# Reading a nanobody interface on a DUF7793 protein

The surface covered by this nanobody consists of a helix near the target's C-terminus, the tail that follows it, and neighboring loop and strand segments. The target is a DUF7793 domain-containing protein from Flavobacteriaceae.

Target sequence: MTSEKDIIQFDRAKLWTENGILFCQIRNTNVNLNLEIETLDNYINAVVKLCNGKPMPFLIDLRSSQGTILNPAAKLLAGNNDLKKLRLSEAFIINSIKMKLLINSYKRIFEPVTPFQIFDNLKDGLEYCIKIKNDYYDGER

Starting nanobody: QVQLVESGGGLVQAEGSLRLSCLVSGDISNIISMGWYRQAPGKQREFVARIFYGRPPKYADSVRGRFTISKDNSKKTLYLQMGSLQPEDTAVYYCRLLMHEYYWGQGTQVTVSS

Computed backbone of the complex, before any changes:
């Protein structure tokens, strides 16, 4: 069985696992549409199902996202106990300064614990995730 | 640049104890993990212990219960407390840091005599 088949598709997001990395692609093209708690809960449930108890680096592709995150949603994302167990690291893939500032604000104010880095391309973000996956699981039998 | 300097190695009798230190200096940011590896003569370098950021320490099966890894962020120092040492623990011990890349110290020799 190949693990590349585990995909969960939403209207504005696609989540899947591949080779021990959790991918999340957000496609919100409306600058006035903010991430709501109900939508975030659905995404969190998808992450929990896809990871199936195995901590993973997260690759979060925000190149097609233009919204923001309100404080209640940011607190849920940061404070969710299942995500805390599963989220080894975060690679954010972006193409705008606005998104860079949003991510840095979110990380500083709400979620400073999970190691992260911001990239302008998929390749570098993936290399970051692979390195962390290999480091974390080094010495497993 | 990042520099790792190990100390605390030496010769010790079986069942003895040693504490290794690794002083980290330079441009340190966004540390992912800090750990210890060892290489015995004629063998490949092997994992000993690691602290991944935000997670409990992890140990190789061969050292679990005998070795304790810890860190002091104020002194920028990683430690390995080694107890109940056996001749099989004889090796060069290396400190390793992961940030954007892996960084290694030059190693410190630990020799356990029977």

Every structure and binding outcome here is computed, and none has been measured. Numbering runs sequentially along each chain rather than following an antibody scheme. Each trial makes substitutions in the baseline, the best binder so far, and is judged against it.

## CDR3 beside the target's strand

Trial 1 makes the substitution M99R, which is predicted to boost binding greatly. The methionine has no stable partner, and the arginine only grazes target Q117 and Y128. Elsewhere, binder N30 settles against target P115 and F116 and hydrogen-bonds to the F116 backbone, while binder Y37 and R50 lose their hydrogen bonds to target D138. The benefit may therefore be indirect, arising from a shift toward the strand. M99R is carried forward.

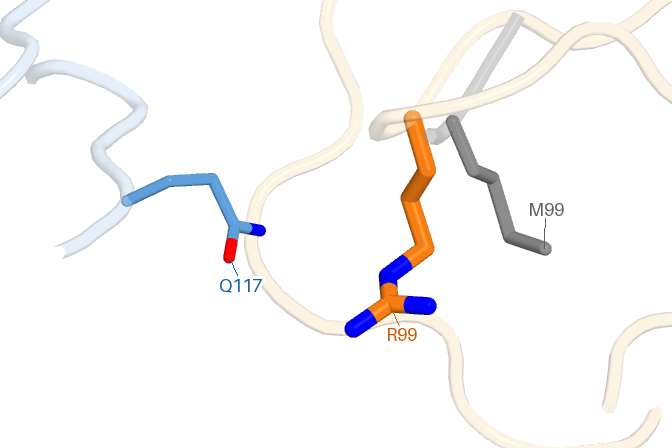
M99R is shown near target Q117, with the old side chain gray, the new one orange and target residues blue. Here and below, any dashes link polar atoms that lie close in one sampled model; the text follows the consensus of the predictions, so the two can differ.

## CDR2 and the target's exposed backbone

In trial 2, R55L is predicted to diminish binding sharply. The arginine hydrogen-bonds to the backbone of target K84, K85 and R87, where a helix ends, and lies against K85 and Y136. Leucine keeps only the contact with target Y136. Helix ends often expose carbonyl oxygens, and leucine probably fails because its side chain cannot donate hydrogen bonds to them.

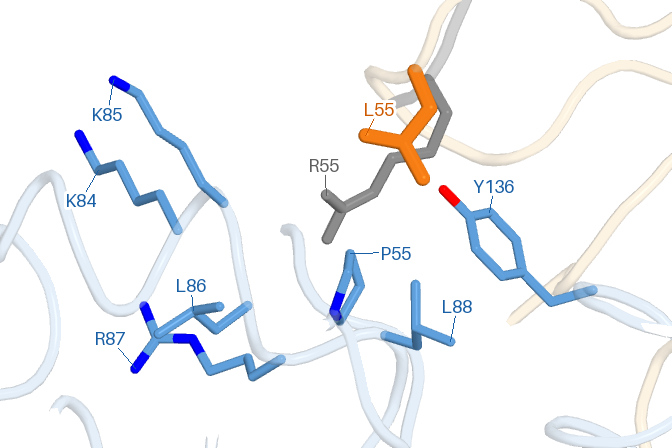
Binder R55L is shown with target K84, K85, R87 and Y136.

Trial 3 tries R55Y, and predicted binding again diminishes, though less severely. Tyrosine keeps a hydrogen bond to the target K85 backbone and rests against target L88 and Y136. Its hydroxyl seems a partial replacement for arginine's charged, flexible donor group. R55 stays.

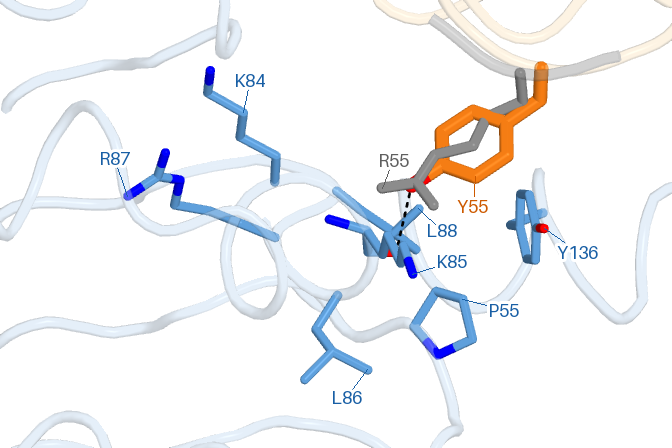
Binder R55Y is shown with target K85, L88 and Y136.

Y53H, in trial 4, is predicted to boost binding. Both rings sit against target loop residues V113 and P115, but histidine also hydrogen-bonds to the V113 backbone. The smaller ring plausibly places a polar atom where tyrosine cannot. H53 joins the baseline.

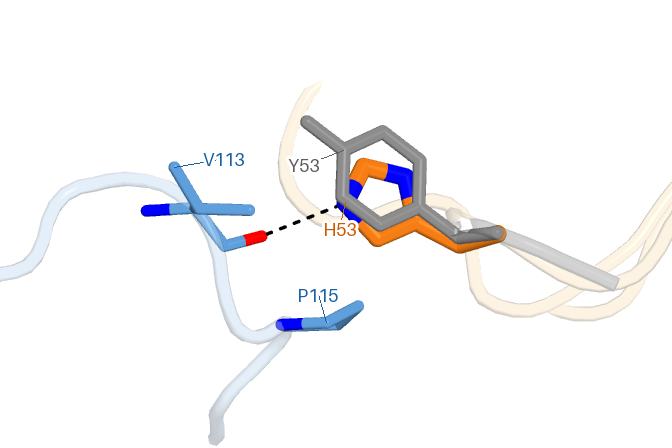
Y53H is shown beside target V113 and P115.

## Around the target's C-terminal helix

Trial 5 introduces L98Y in CDR3 and is predicted to diminish binding greatly. Like leucine, tyrosine contacts target I132 and D135. However, binder N30 loses contact with target P115, and hydrogen bonds disappear between binder R50 and target Y136 and between binder H100 and target K131. The larger ring may push the surrounding interface out of place, and it is not kept.

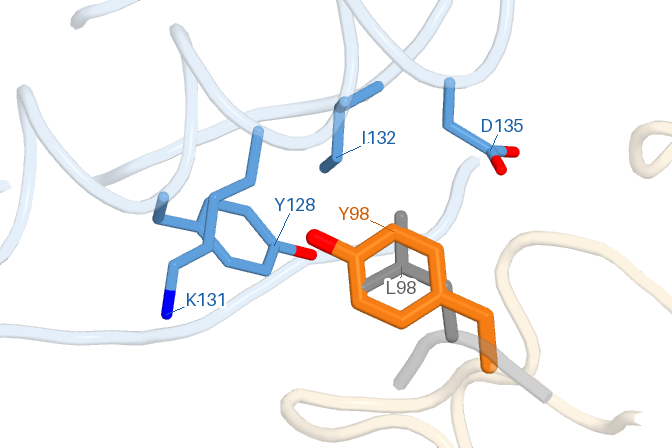
L98Y is shown with target Y128, K131, I132 and D135.

Trial 6 combines R50H, R96Y and H100R, which together are predicted to boost binding. The original arginines, in CDR2 and CDR3, both form salt bridges with target D135. Now H50 rests against that aspartate and Y96 hydrogen-bonds to it, as does binder Y102. R100 keeps the histidine's contact with target Q117 and reaches F119, but gives up a backbone hydrogen bond to target K131. Binder K58 also loses its salt bridge to target E140.

Neutral partners can evidently serve target D135, although no single substitution can be credited with the gain. All three enter the baseline.

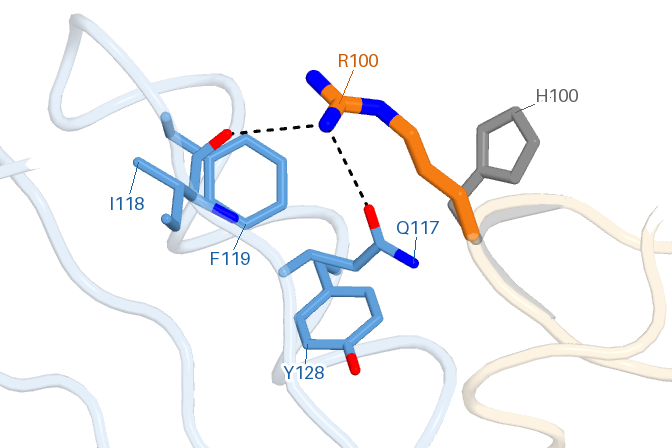
H100R is shown with target Q117, I118, F119 and Y128.

## CDR1 and CDR2 along the target's loops

Together, I32M, R55E and Y59R in trial 7 are predicted to diminish binding drastically. In the baseline, binder I32 lies against target P115 and I132, R55 bonds to the target K85 backbone, and Y59 has no consistent partner. The variant cannot be placed reliably on the target, so its contacts are unknown. Glutamate facing backbone carbonyls is a reasonable suspect, given the other substitutions at binder position 55, but it is not tested alone.

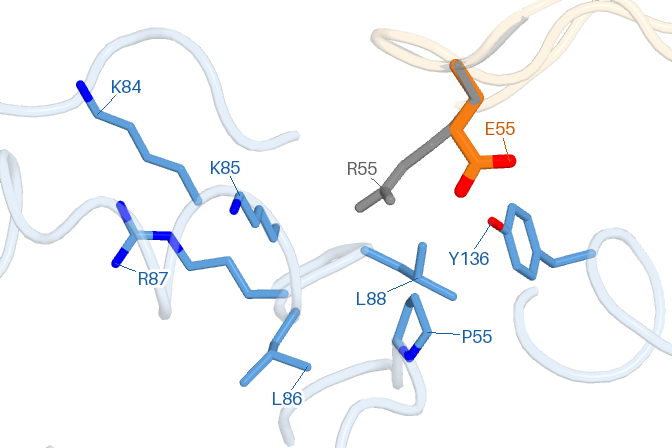
Binder R55E, superimposed on the baseline pose, is shown with target K84, K85, R87 and Y136.

Trial 8, I31L, leaves predicted binding about the same. Either side chain only brushes target P115, so rearranging its branches probably matters little. The baseline keeps I31.

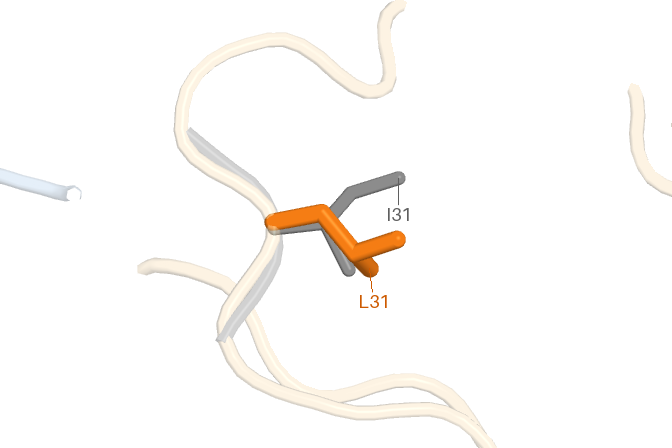
I31L is shown with no target residue near enough to draw.

## Partners of the target's helix and tail

In trial 9, S33V, L98Y and Y102R are predicted to diminish binding. Valine loses the serine's hydrogen bond to target D135, while R102 replaces the tyrosine's hydrogen bond to that residue with a salt bridge. Y98 leaves target D135 and lies against Y128, K131 and I132, and several CDR2 contacts rearrange. L98Y is unfavorable alone and the lost serine hydroxyl may also matter, but their shares cannot be separated.

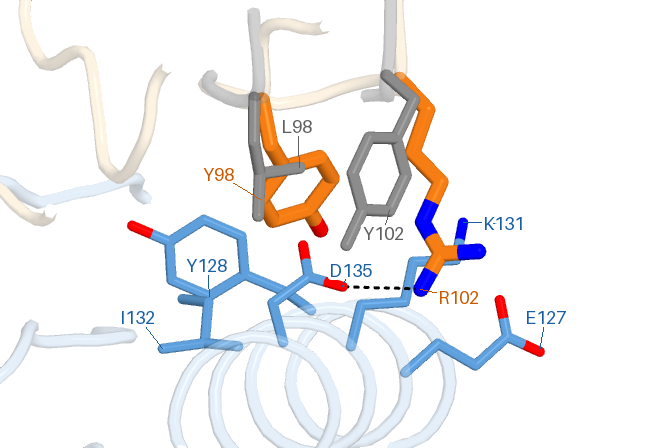
L98Y and Y102R are shown with target Y128, K131, I132 and D135.

Predicted binding is essentially unchanged by Y102T in trial 10. Tyrosine leans on target K131 and hydrogen-bonds to D135, whereas the shorter threonine just skims K131. These tyrosine contacts appear dispensable, but with no gain the baseline stands.

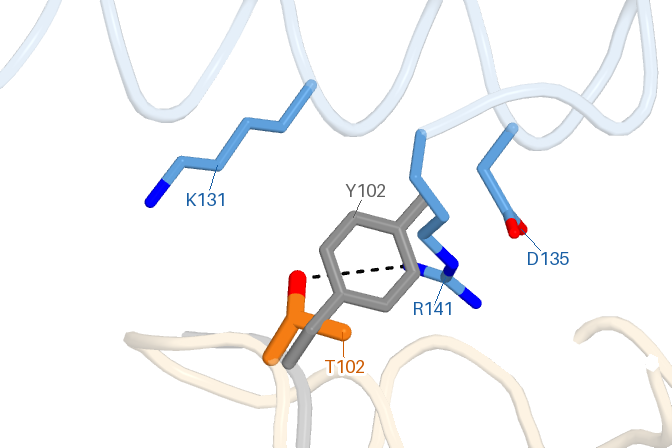
Y102T is shown with target K131, D135 and R141.

Trial 11 groups R55Y, K58H and Y96R, a set predicted to diminish binding. Y55 retains the bond to the target K85 backbone and adds contact with L88. H58 loses the lysine's hydrogen bond to the target Y136 backbone and scarcely reaches E140. R96 restores a salt bridge to target D135 in place of a hydrogen bond. The result agrees with R55Y alone, so it says little about the other two substitutions.

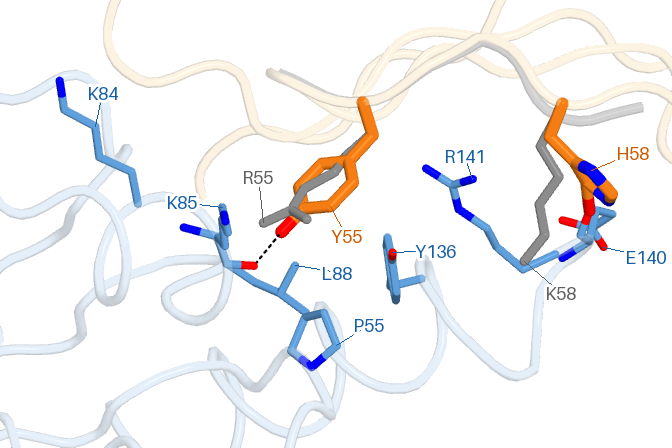
R55Y and K58H are shown with target K85, L88, Y136 and E140.

With F52Y in trial 12, binding is predicted to diminish. Both CDR2 rings nestle among target L88, I132 and Y136, and tyrosine adds a hydrogen bond to the L88 backbone. The contacts do not explain the loss. One possibility is that stripping water from the hydroxyl costs more than the new bond repays.

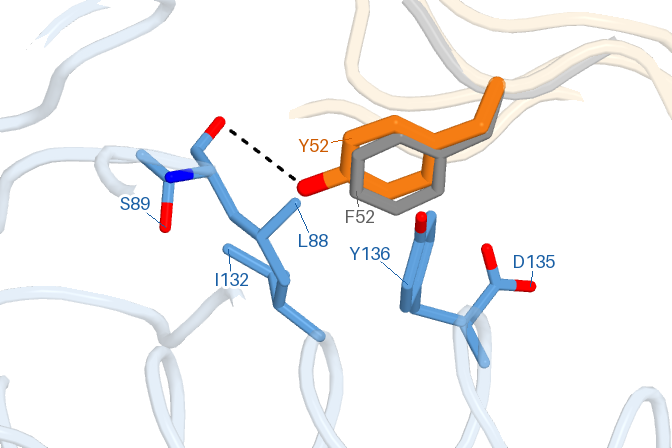
F52Y is shown among target L88, I132 and Y136.

## The CDR1 rim and the CDR3 contact patch

Trial 13 makes I31W, with no appreciable effect on predicted binding. Even tryptophan only grazes target P115, as isoleucine does, which suggests that this position points mostly into solvent. Binder R55 gains a hydrogen bond to the target K84 backbone without evident benefit, and I31 stays.

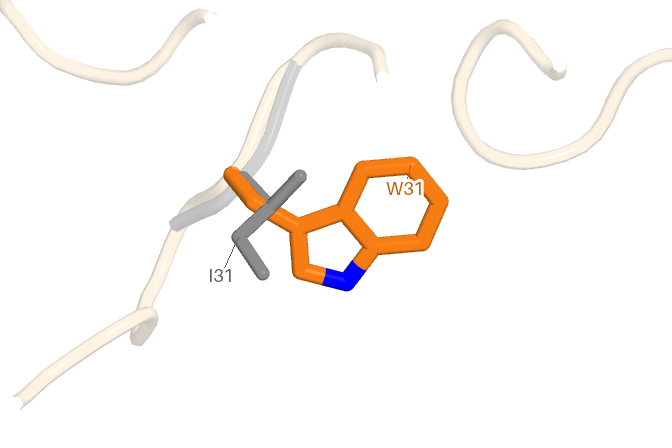
I31W is shown without target residues, as none is close enough to draw.

The combination of I31V, Y96A and R100W in trial 14 is predicted to diminish binding. V31 remains peripheral, while A96 loses the hydrogen bond to target D135. W100 keeps target Q117, trades F119 for Y128 and makes a backbone hydrogen bond to K131. Binder L98 also shifts from target I132 to K131. Since position 31 tolerates other changes, the CDR3 substitutions are the likelier causes.

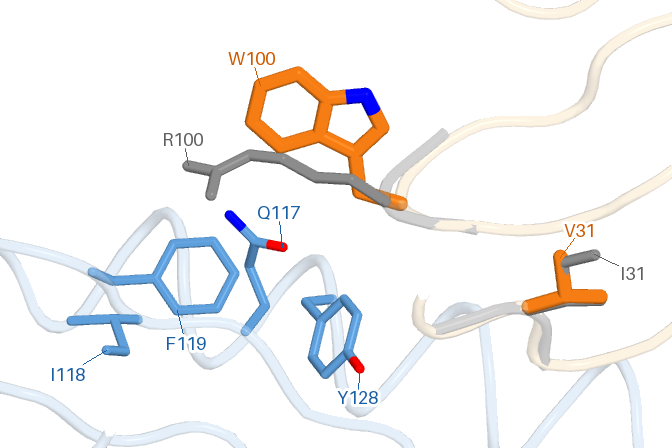
R100W and I31V are shown with target Q117, I118, F119 and Y128.

Trial 15 tests L98I, which is predicted to diminish binding. Isoleucine keeps the contact with target D135 but loses I132, and binder Y102 loses its hydrogen bond to target D135. That bond seems expendable in trial 10, so the missing nonpolar contact is the better explanation. Branching closer to the backbone probably fits this helix less well.

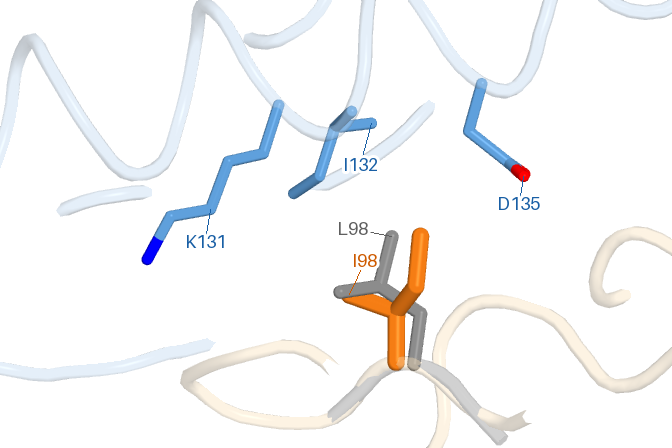
L98I is shown beside target K131, I132 and D135.

In trial 16, R100P is predicted to diminish binding severely. Proline exchanges the arginine's contacts with target Q117 and F119 for contact with Y128 and a backbone hydrogen bond to K131. Binder N30 loses its hold on target P115 and F116, and new contacts from binder I32, H50 and R55 do not compensate. Proline's short reach and restricted backbone may draw the binder away from the strand.

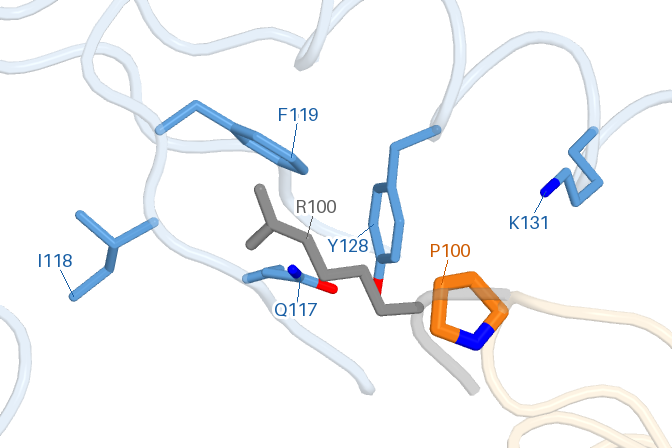
R100P is shown with target Q117, F119, Y128 and K131.

## The whole interface

The best design is the baseline from trial 6, carrying R50H, Y53H, R96Y, M99R and H100R. Together these are predicted to boost binding greatly over the starting nanobody, and the interface is modelled with confidence.

Final nanobody: QVQLVESGGGLVQAEGSLRLSCLVSGDISNIISMGWYRQAPGKQREFVAHIFHGRPPKYADSVRGRFTISKDNSKKTLYLQMGSLQPEDTAVYYCYLLRREYYWGQGTQVTVSS

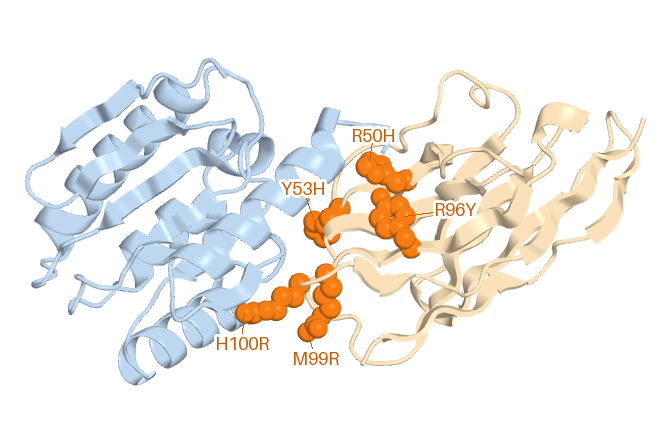
The final complex is shown with the target pale blue, the binder pale orange and the side chains that differ from the start as orange spheres.

The predictions favor a closely fitted nonpolar center, with binder I32, F52 and L98 around target I132. Beside it, target D135 is well served by the neutral polar side chains of binder S33, H50 and Y96, although the last two arrive only as part of a group. Exposed target backbone favors hydrogen-bonding side chains, specifically arginine at binder position 55 and histidine at 53. Arginines at binder positions 99 and 100 are also favored, apparently helping to hold CDR3 and N30 against the target's strand.

Binder positions 31 and 102 tolerate the single substitutions tried. The predictions argue against replacing R55, especially with a side chain that cannot donate hydrogen bonds, and against adding a hydroxyl to F52, enlarging or rebranching L98, or placing proline at position 100.